Minibinder variants against the Sm-like protein LSm6

Target, U6 snRNA-associated Sm-like protein LSm6: MENGASDAKDPSGFLSEIIGAPVTVKLNSGVVYKGELQSVDGYMNIALEQTKEYVNGKLHRTYGDAFVRGNNVMYISADS

Starting minibinder, 91 residues: SRSRNLEFLKKNLLAYPNDAIIKAETPPENEGQALSLDVRVNLYIRFDGVLQPVKAPGITERDVKRLIRKLMASDDPVEEVIKFLEEVFAR

Structure prediction before any mutation:
């Protein structure tokens, strides 16, 4: 049961806990999206709401709903 | 033309199946209706690094939310986008 202590570091547990929260998604291209996480799966497919796109650190475009295919995702992080 | 846009989008989805990113944008003239699922939106698909418009009239926020739910549930997101495109272009 000592190994159970690492469940808090389980990527799937982390992702499920941040559903509904503001997140940052960085793509392999370097483009960054910030928005409310609506859904994410084990392939890193991501649905966002109130999405803002940043290019080189500057706000480039604002979207409502966006879908990002997981193969383009470098990482996702909670904005806290 | 609308039929050419549909065929172009389908061809590129098949050619770049792993690159597609879908984005919905509420036009400025409709932003006062942002909470309505019936508000018309501009829908784009990015593939091969290029943002391409979906030139079908009458795409709404409801349509986009429904599409994204299907994409998150699908084993074949490209097929699901193609079905959606055929539906909205047939309206």
């Amino acid at each position: 049961m000592e190994n159970g202590a690492s469940d808090a570091k389980d990527p799937s547990g982390f992702l499920s806990e941040i559903i509904g929260a503001p997140v940052t998604v960085k793509l392999n291209s370097g483009v960054v999206y910030k928005g409310e996480l609506q859904s994410v799966d084990g392939y890193m497919n991501i649905a966002l709401e109130q999405t803002k796109e940043y290019v080189n650190g500057k706000l480039h475009r604002t979207y409502g709903d966006a879908f990002v295919r997981g193969n383009n995702v470098m990482y996702i992080s909670a904005d806290s | 033309s609308r039929s050419r846009n549909l065929e172009f989008l389908k061809k590129n989805l098949l050619a770049y199946p792993n690159d597609a990113i879908i984005k919905a944008e509420t036009p400025p003239e409709n932003e006062g209706q942002a909470l309505s699922l019936d508000v018309r939106v501009n829908l784009y698909i990015r593939f091969d690094g290029v943002l391409q418009p979906v030139k079908a009239p009458g795409i709404t926020e409801r349509d986009v939310k429904r599409l994204i739910r299907k994409l998150m549930a699908s084993d074949d997101p490209v097929e699901e986008v193609i079905k959606f495109l055929e539906e909205v272009f047939a309206r």

The site lay mostly on the target's β-strands. The binder's first strand paired with the target backbone at G64, D65 and F67, and its second helix lay across the same stretch. Around it, the target presented acidic E49 and E53, basic R61 and R69, and helical N71 and N72. All structures and binding outcomes here were computed predictions, not measurements. Each mutant was made from, and compared with, the parent sequence, meaning the best design at that point.

The first mutant was I22→V/I68→R. Binder I22, in the first strand, shared a backbone hydrogen bond with target F67 and rested against it, while I68, in the second helix, touched target D65, A66 and F67. The mutant was predicted to bind far worse. No reliable complex emerged. A long, charged arginine may have fitted poorly beside F67, but this mutant could not separate the two mutations.

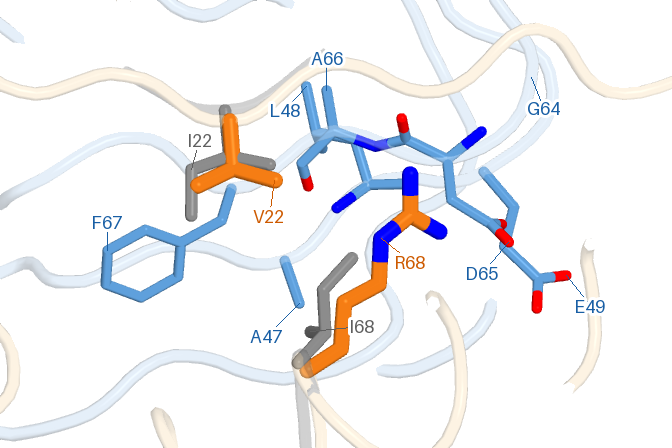
I22→V/I68→R overlaid on the parent pose, with old side chains gray, new ones orange, and target residues including D65, A66 and F67 blue. Only one of the repeated predictions is pictured each time, with dashes for its possible hydrogen bonds; the text counts only contacts that most of the models share.

K65→V replaced a second-helix lysine that formed salt bridges with target E49 and D65. Carrying it, the binder had a far weaker modelled interaction than the parent sequence. Its placement became uncertain, probably because valine offered the acidic pair no countercharge.

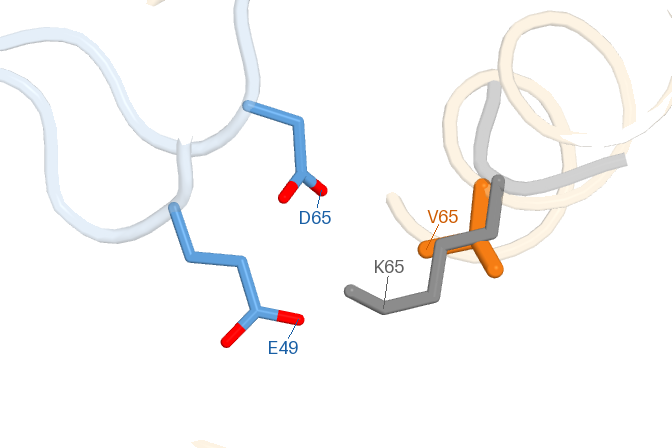
K65→V beside target E49 and D65.

I68→L put an isomer in place of the isoleucine lying on target D65, A66 and F67. The computed verdict was greatly reduced binding. There was no dependable pose to inspect. Since leucine kept the size and hydrophobicity, side-chain shape seemed to matter here.

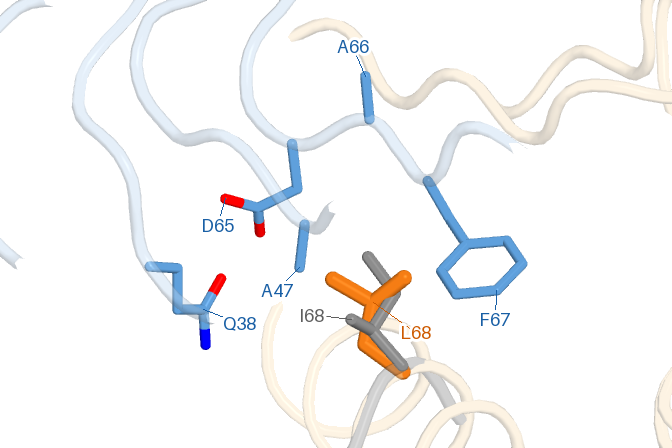
I68→L near target A47, D65, A66 and F67.

I68→D brought an acid into the same contact with target D65, A66 and F67. The binder was predicted to hold on far more loosely than the parent sequence, and it had no well-defined position. A carboxylate would likely be costly to bury and repelled by target D65.

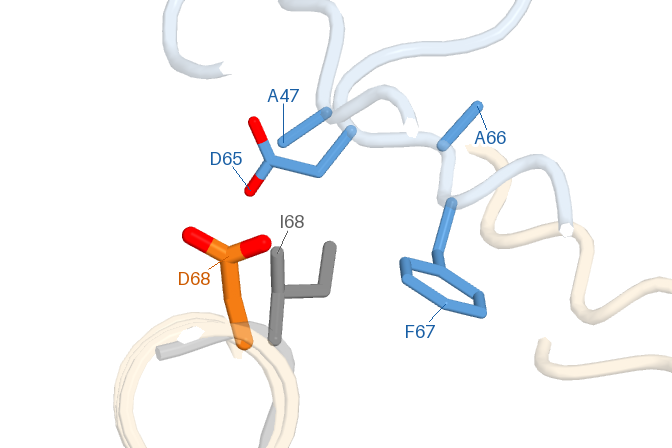
I68→D overlaid on the parent pose, with target A47, D65, A66 and F67.

L14→E/I68→F changed a first-helix leucine with no steady target contact, along with the isoleucine on target D65, A66 and F67. The pair was expected to lower affinity sharply. The complex could not be modelled reliably. The ring may have crowded the interface, or the glutamate may have disturbed the binder's fold.

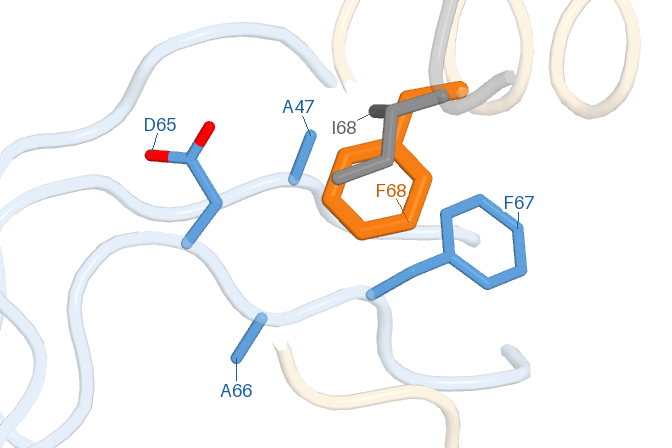
I68→F with target A47, D65, A66 and F67.

In N18→Y/K65→M, the original loop asparagine touched target N71 and made backbone hydrogen bonds with N71 and N72, while the lysine bridged target E49 and D65. Predicted binding was far worse, with no trustworthy pose. Loss of the lysine's charge would agree with K65→V, although the tyrosine may also have contributed.

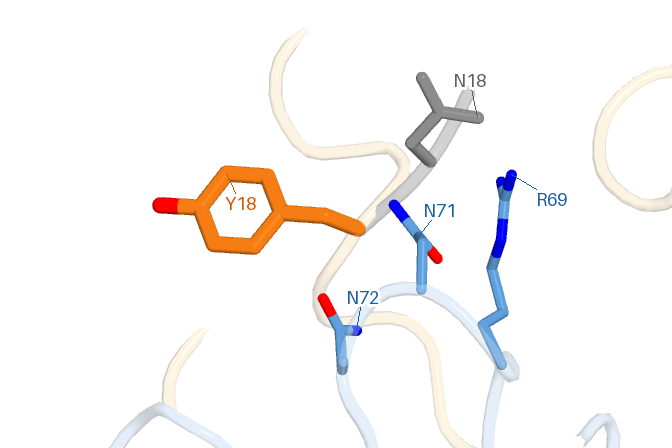
N18→Y near target R69, N71 and N72.

L37→E/L71→V altered a loop leucine without a lasting target contact and a second-helix leucine that leaned on target F67. The modelled interaction was weaker than that of the parent sequence. Its geometry was uncertain. Valine might have fallen short of the ring, but the effect of the added glutamate was unknown.

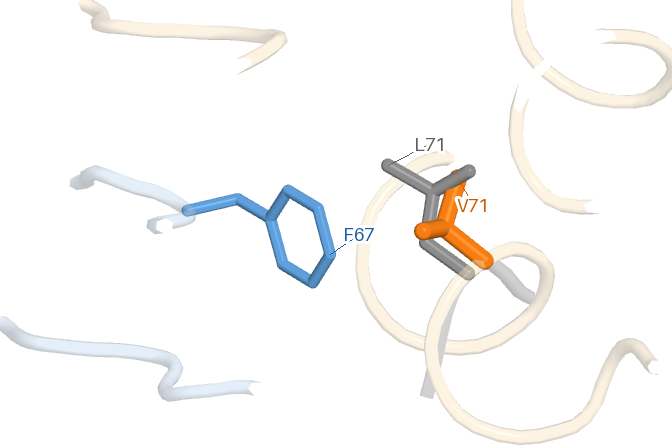
L71→V beside target F67.

I22→F enlarged the strand residue that hydrogen-bonded to target F67 and lay against it. The prediction was essentially unchanged binding, and the parent sequence was kept. F22 preserved both interactions, though binder I68 lost contact with target A66. The position apparently had room for a larger hydrophobic group.

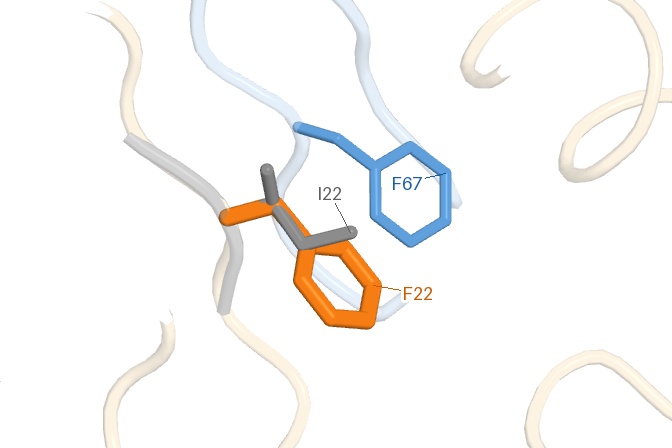
I22→F beside target F67.

I22→V, now alone, shortened that same neighbor of target F67. The binder was predicted to hold on about as tightly as the parent sequence, which again stayed. V22 kept the backbone bond but no longer packed against F67, and binder M72 gained contact with target I46. This tolerance pointed to I68→R as the main cause of the first mutant's decline.

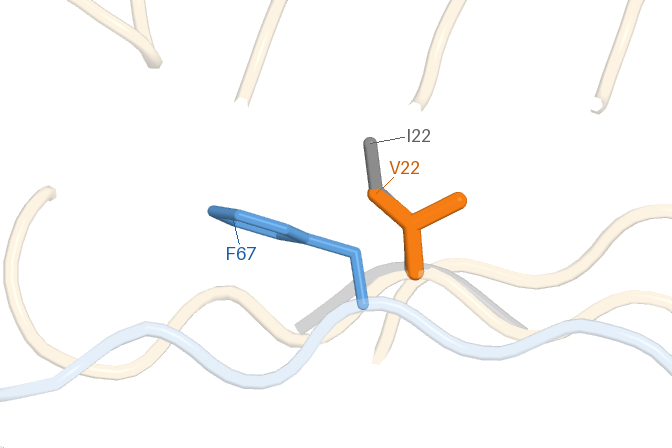
I22→V beside target F67.

E61→R reversed the charge of a second-helix glutamate that sat close to target D65. It was expected to raise affinity greatly, and this mutant became the parent sequence. Binder R61 formed salt bridges with target E49 and D65 and lay against D65. Elsewhere, binder Y44 gained a hydrogen bond to the target's own R61, and binder M72 lost contact with target A47. Turning repulsion into attraction at the acidic patch probably explained the gain.

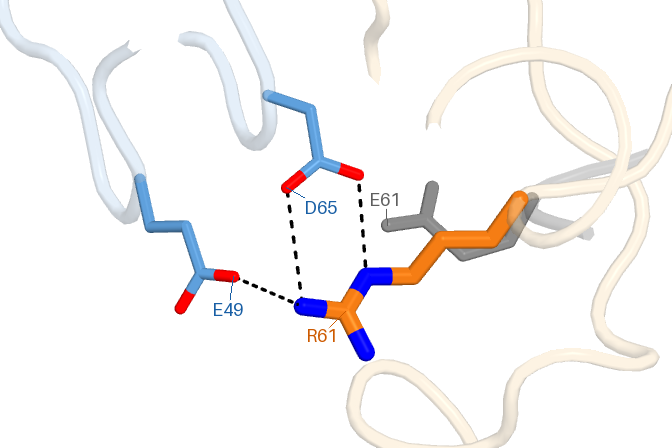
E61→R with target E49 and D65.

I22→T placed a hydroxyl where isoleucine had paired with and rested on target F67. The mutant was predicted to bind far worse than the new parent sequence. T22 kept only the backbone bond, just as valine had. The two are similar in shape, so polarity was the likely problem, though they were tested in different parent sequences.

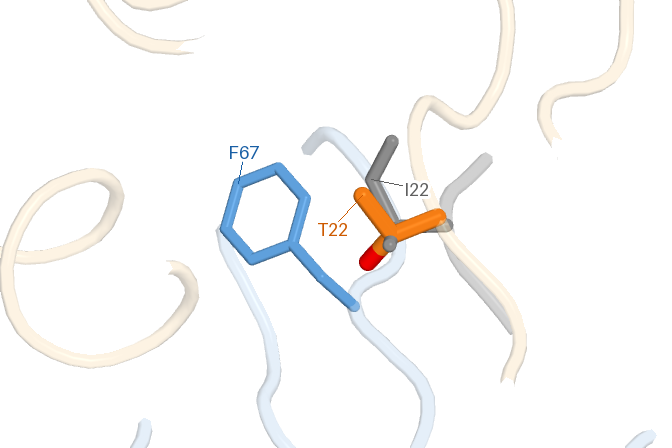
I22→T beside target F67.

K65→G removed the side chain that bridged target E49 and D65. The computed interaction was far weaker than that of the parent sequence, and no clear pose remained. Binder R61 apparently could not stand in for the lysine, and glycine may also have destabilized the helix.

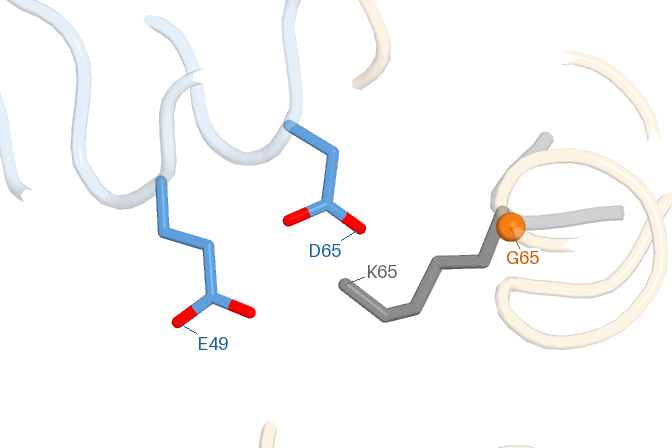
K65→G with target E49 and D65.

I68→A cut the side chain touching target D65, A66 and F67 down to a methyl group. The predicted verdict was much reduced binding. The binder could not be placed with confidence. Alanine probably left a gap, consistent with a site that needed isoleucine's particular shape.

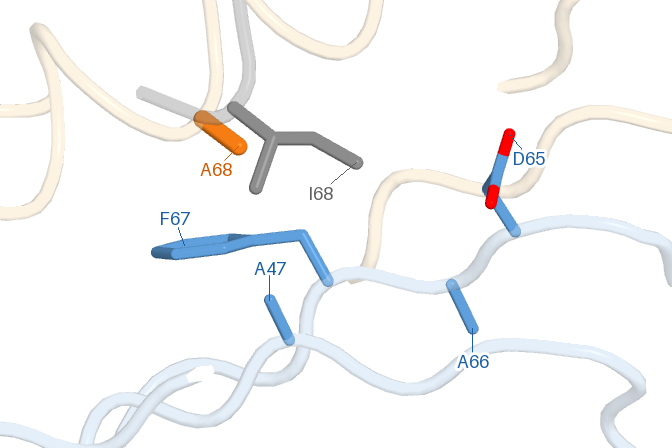
I68→A near target A47, D65, A66 and F67.

I22→Q put an amide side chain on the strand residue that bonded to and touched target F67. The modelled hold was far looser than that of the parent sequence, without a reliable arrangement of the chains. Like threonine, glutamine suggested that polar groups were poorly suited to the space beside this ring.

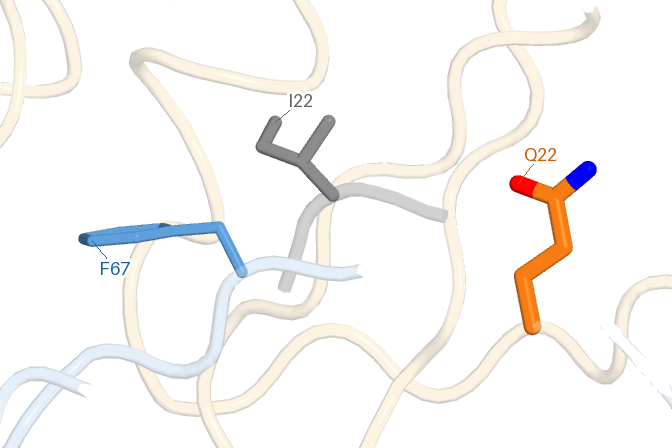
I22→Q overlaid on the parent pose, beside target F67.

N18→D/A20→F changed the loop before the first strand. N18 had touched target N71 and made backbone hydrogen bonds with N71 and N72, while A20 only grazed target R69 and N72. The pair was expected to raise affinity, and both mutations entered the parent sequence. D18 gave up those hydrogen bonds but stayed against N71 and formed a salt bridge with R69. F20 lay on target F67 and R69 and bonded to the R69 backbone, while binder D19 gained a backbone hydrogen bond to N72. Charge pairing and aromatic packing both plausibly helped, but neither mutation was tested alone.

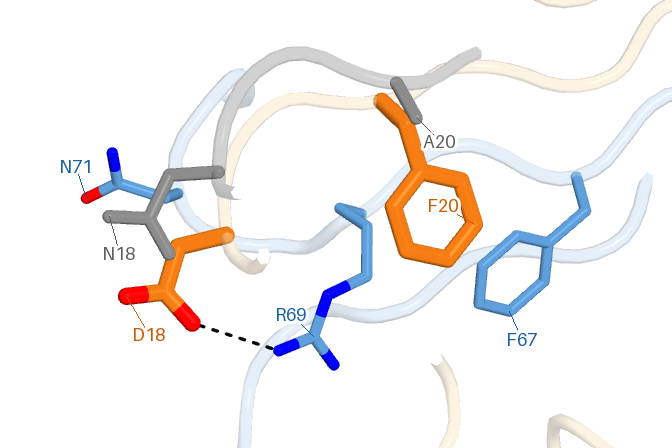
N18→D/A20→F with target F67, R69 and N71.

D19→N neutralized the loop residue that made a backbone hydrogen bond to target N72. Predicted binding was about the same, and the mutation was not carried forward. N19 kept the bond, suggesting that charge mattered little here.

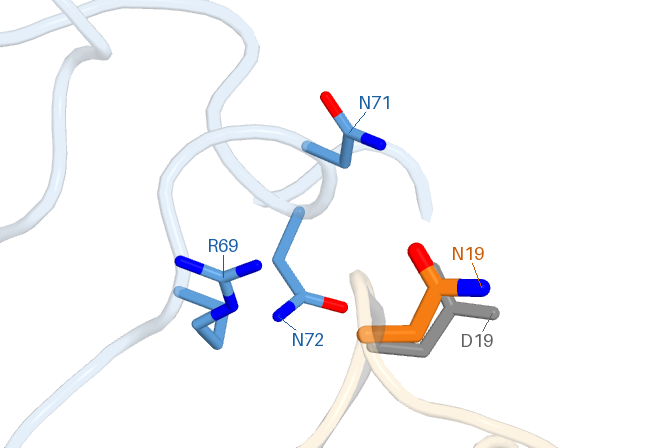
D19→N near target R69, N71 and N72.

L51→F enlarged a third-strand leucine that only brushed target R61 and Y63. The modelled interaction was far weaker than that of the parent sequence. F51 settled against target R61 and binder K23 gained a hydrogen bond to target Y63, while binder R61 stopped packing against target D65. These modest shifts did not explain so large a drop.

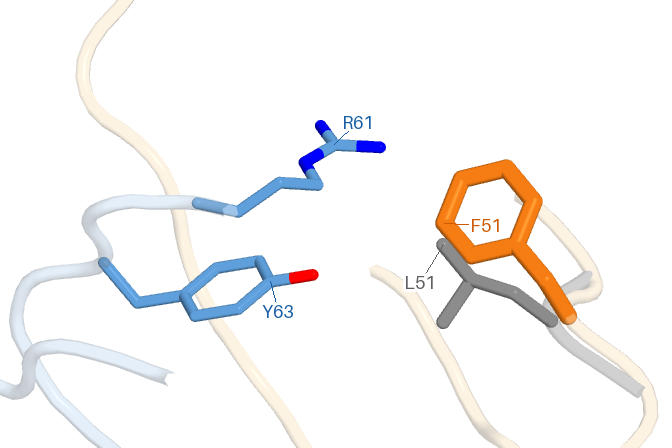
L51→F with target R61 and Y63.

R46→E reversed the charge of a second-strand arginine that formed a salt bridge with target E53. The computed verdict was improved binding, and the mutant became the parent sequence. E46 lost the bridge and sat near the like charge of E53, so the contacts did not account for the gain.

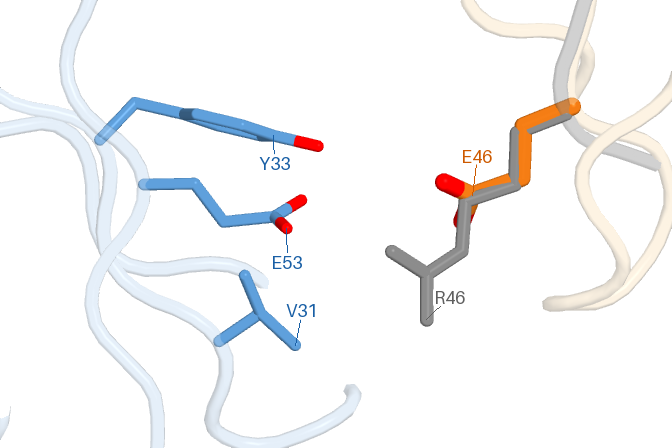
R46→E near target V31, Y33 and E53.

I21→V/A24→K changed the first strand, where I21 touched target V68 and N72, and A24 paired with the backbone of target G64 and D65. The binder was predicted to hold on more loosely than the parent sequence. V21 reached only V68, while K24 kept the backbone bonds and lay against G64 and D65. Binder F20 gained a backbone hydrogen bond to target N72 and binder M72 met target I46, but binder R61 lost its salt bridges and packing at the acidic patch. The lysine may have displaced that arginine, although the smaller valine could have shared responsibility.

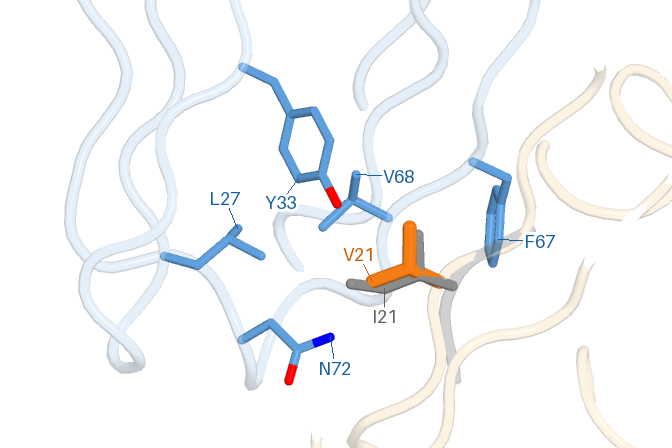
I21→V among target L27, Y33, F67, V68 and N72.

The best design overall carried N18→D/A20→F/R46→E/E61→R. It had a confidently modelled interface and was predicted to bind far better than the start.

Final sequence: SRSRNLEFLKKNLLAYPDDFIIKAETPPENEGQALSLDVRVNLYIEFDGVLQPVKAPGITRRDVKRLIRKLMASDDPVEEVIKFLEEVFAR

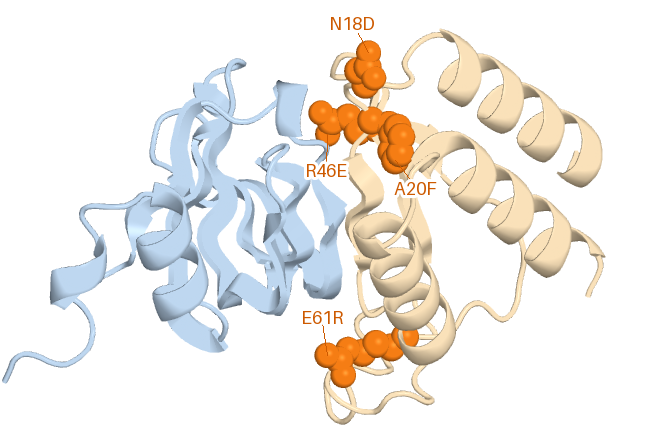
The whole final complex, with the target pale blue, the binder pale orange and the side chains that differ from the start as orange spheres.

The predictions favored a binder that paired its strand with the target backbone through positions 22 and 24 and surrounded target F67 with hydrophobic side chains: F20, I22, I68 and L71, plus M72, which also reached toward target V40. Position 68 was strict, since every mutant lacking isoleucine there fared far worse, even with leucine. Position 22 accepted isoleucine, valine or phenylalanine, but not polar threonine or glutamine.

Around that core, the predictions favored positive side chains at binder positions 61 and 65, facing target E49 and D65, and the combination of acidic D18 and aromatic F20 beside target R69. Binder position 19 took aspartate or asparagine, and position 46 did better with glutamate than arginine for reasons that remained unclear. They argued against an acid at binder position 61, an uncharged residue at 65, phenylalanine at 51, and the combinations L37→E/L71→V and I21→V/A24→K.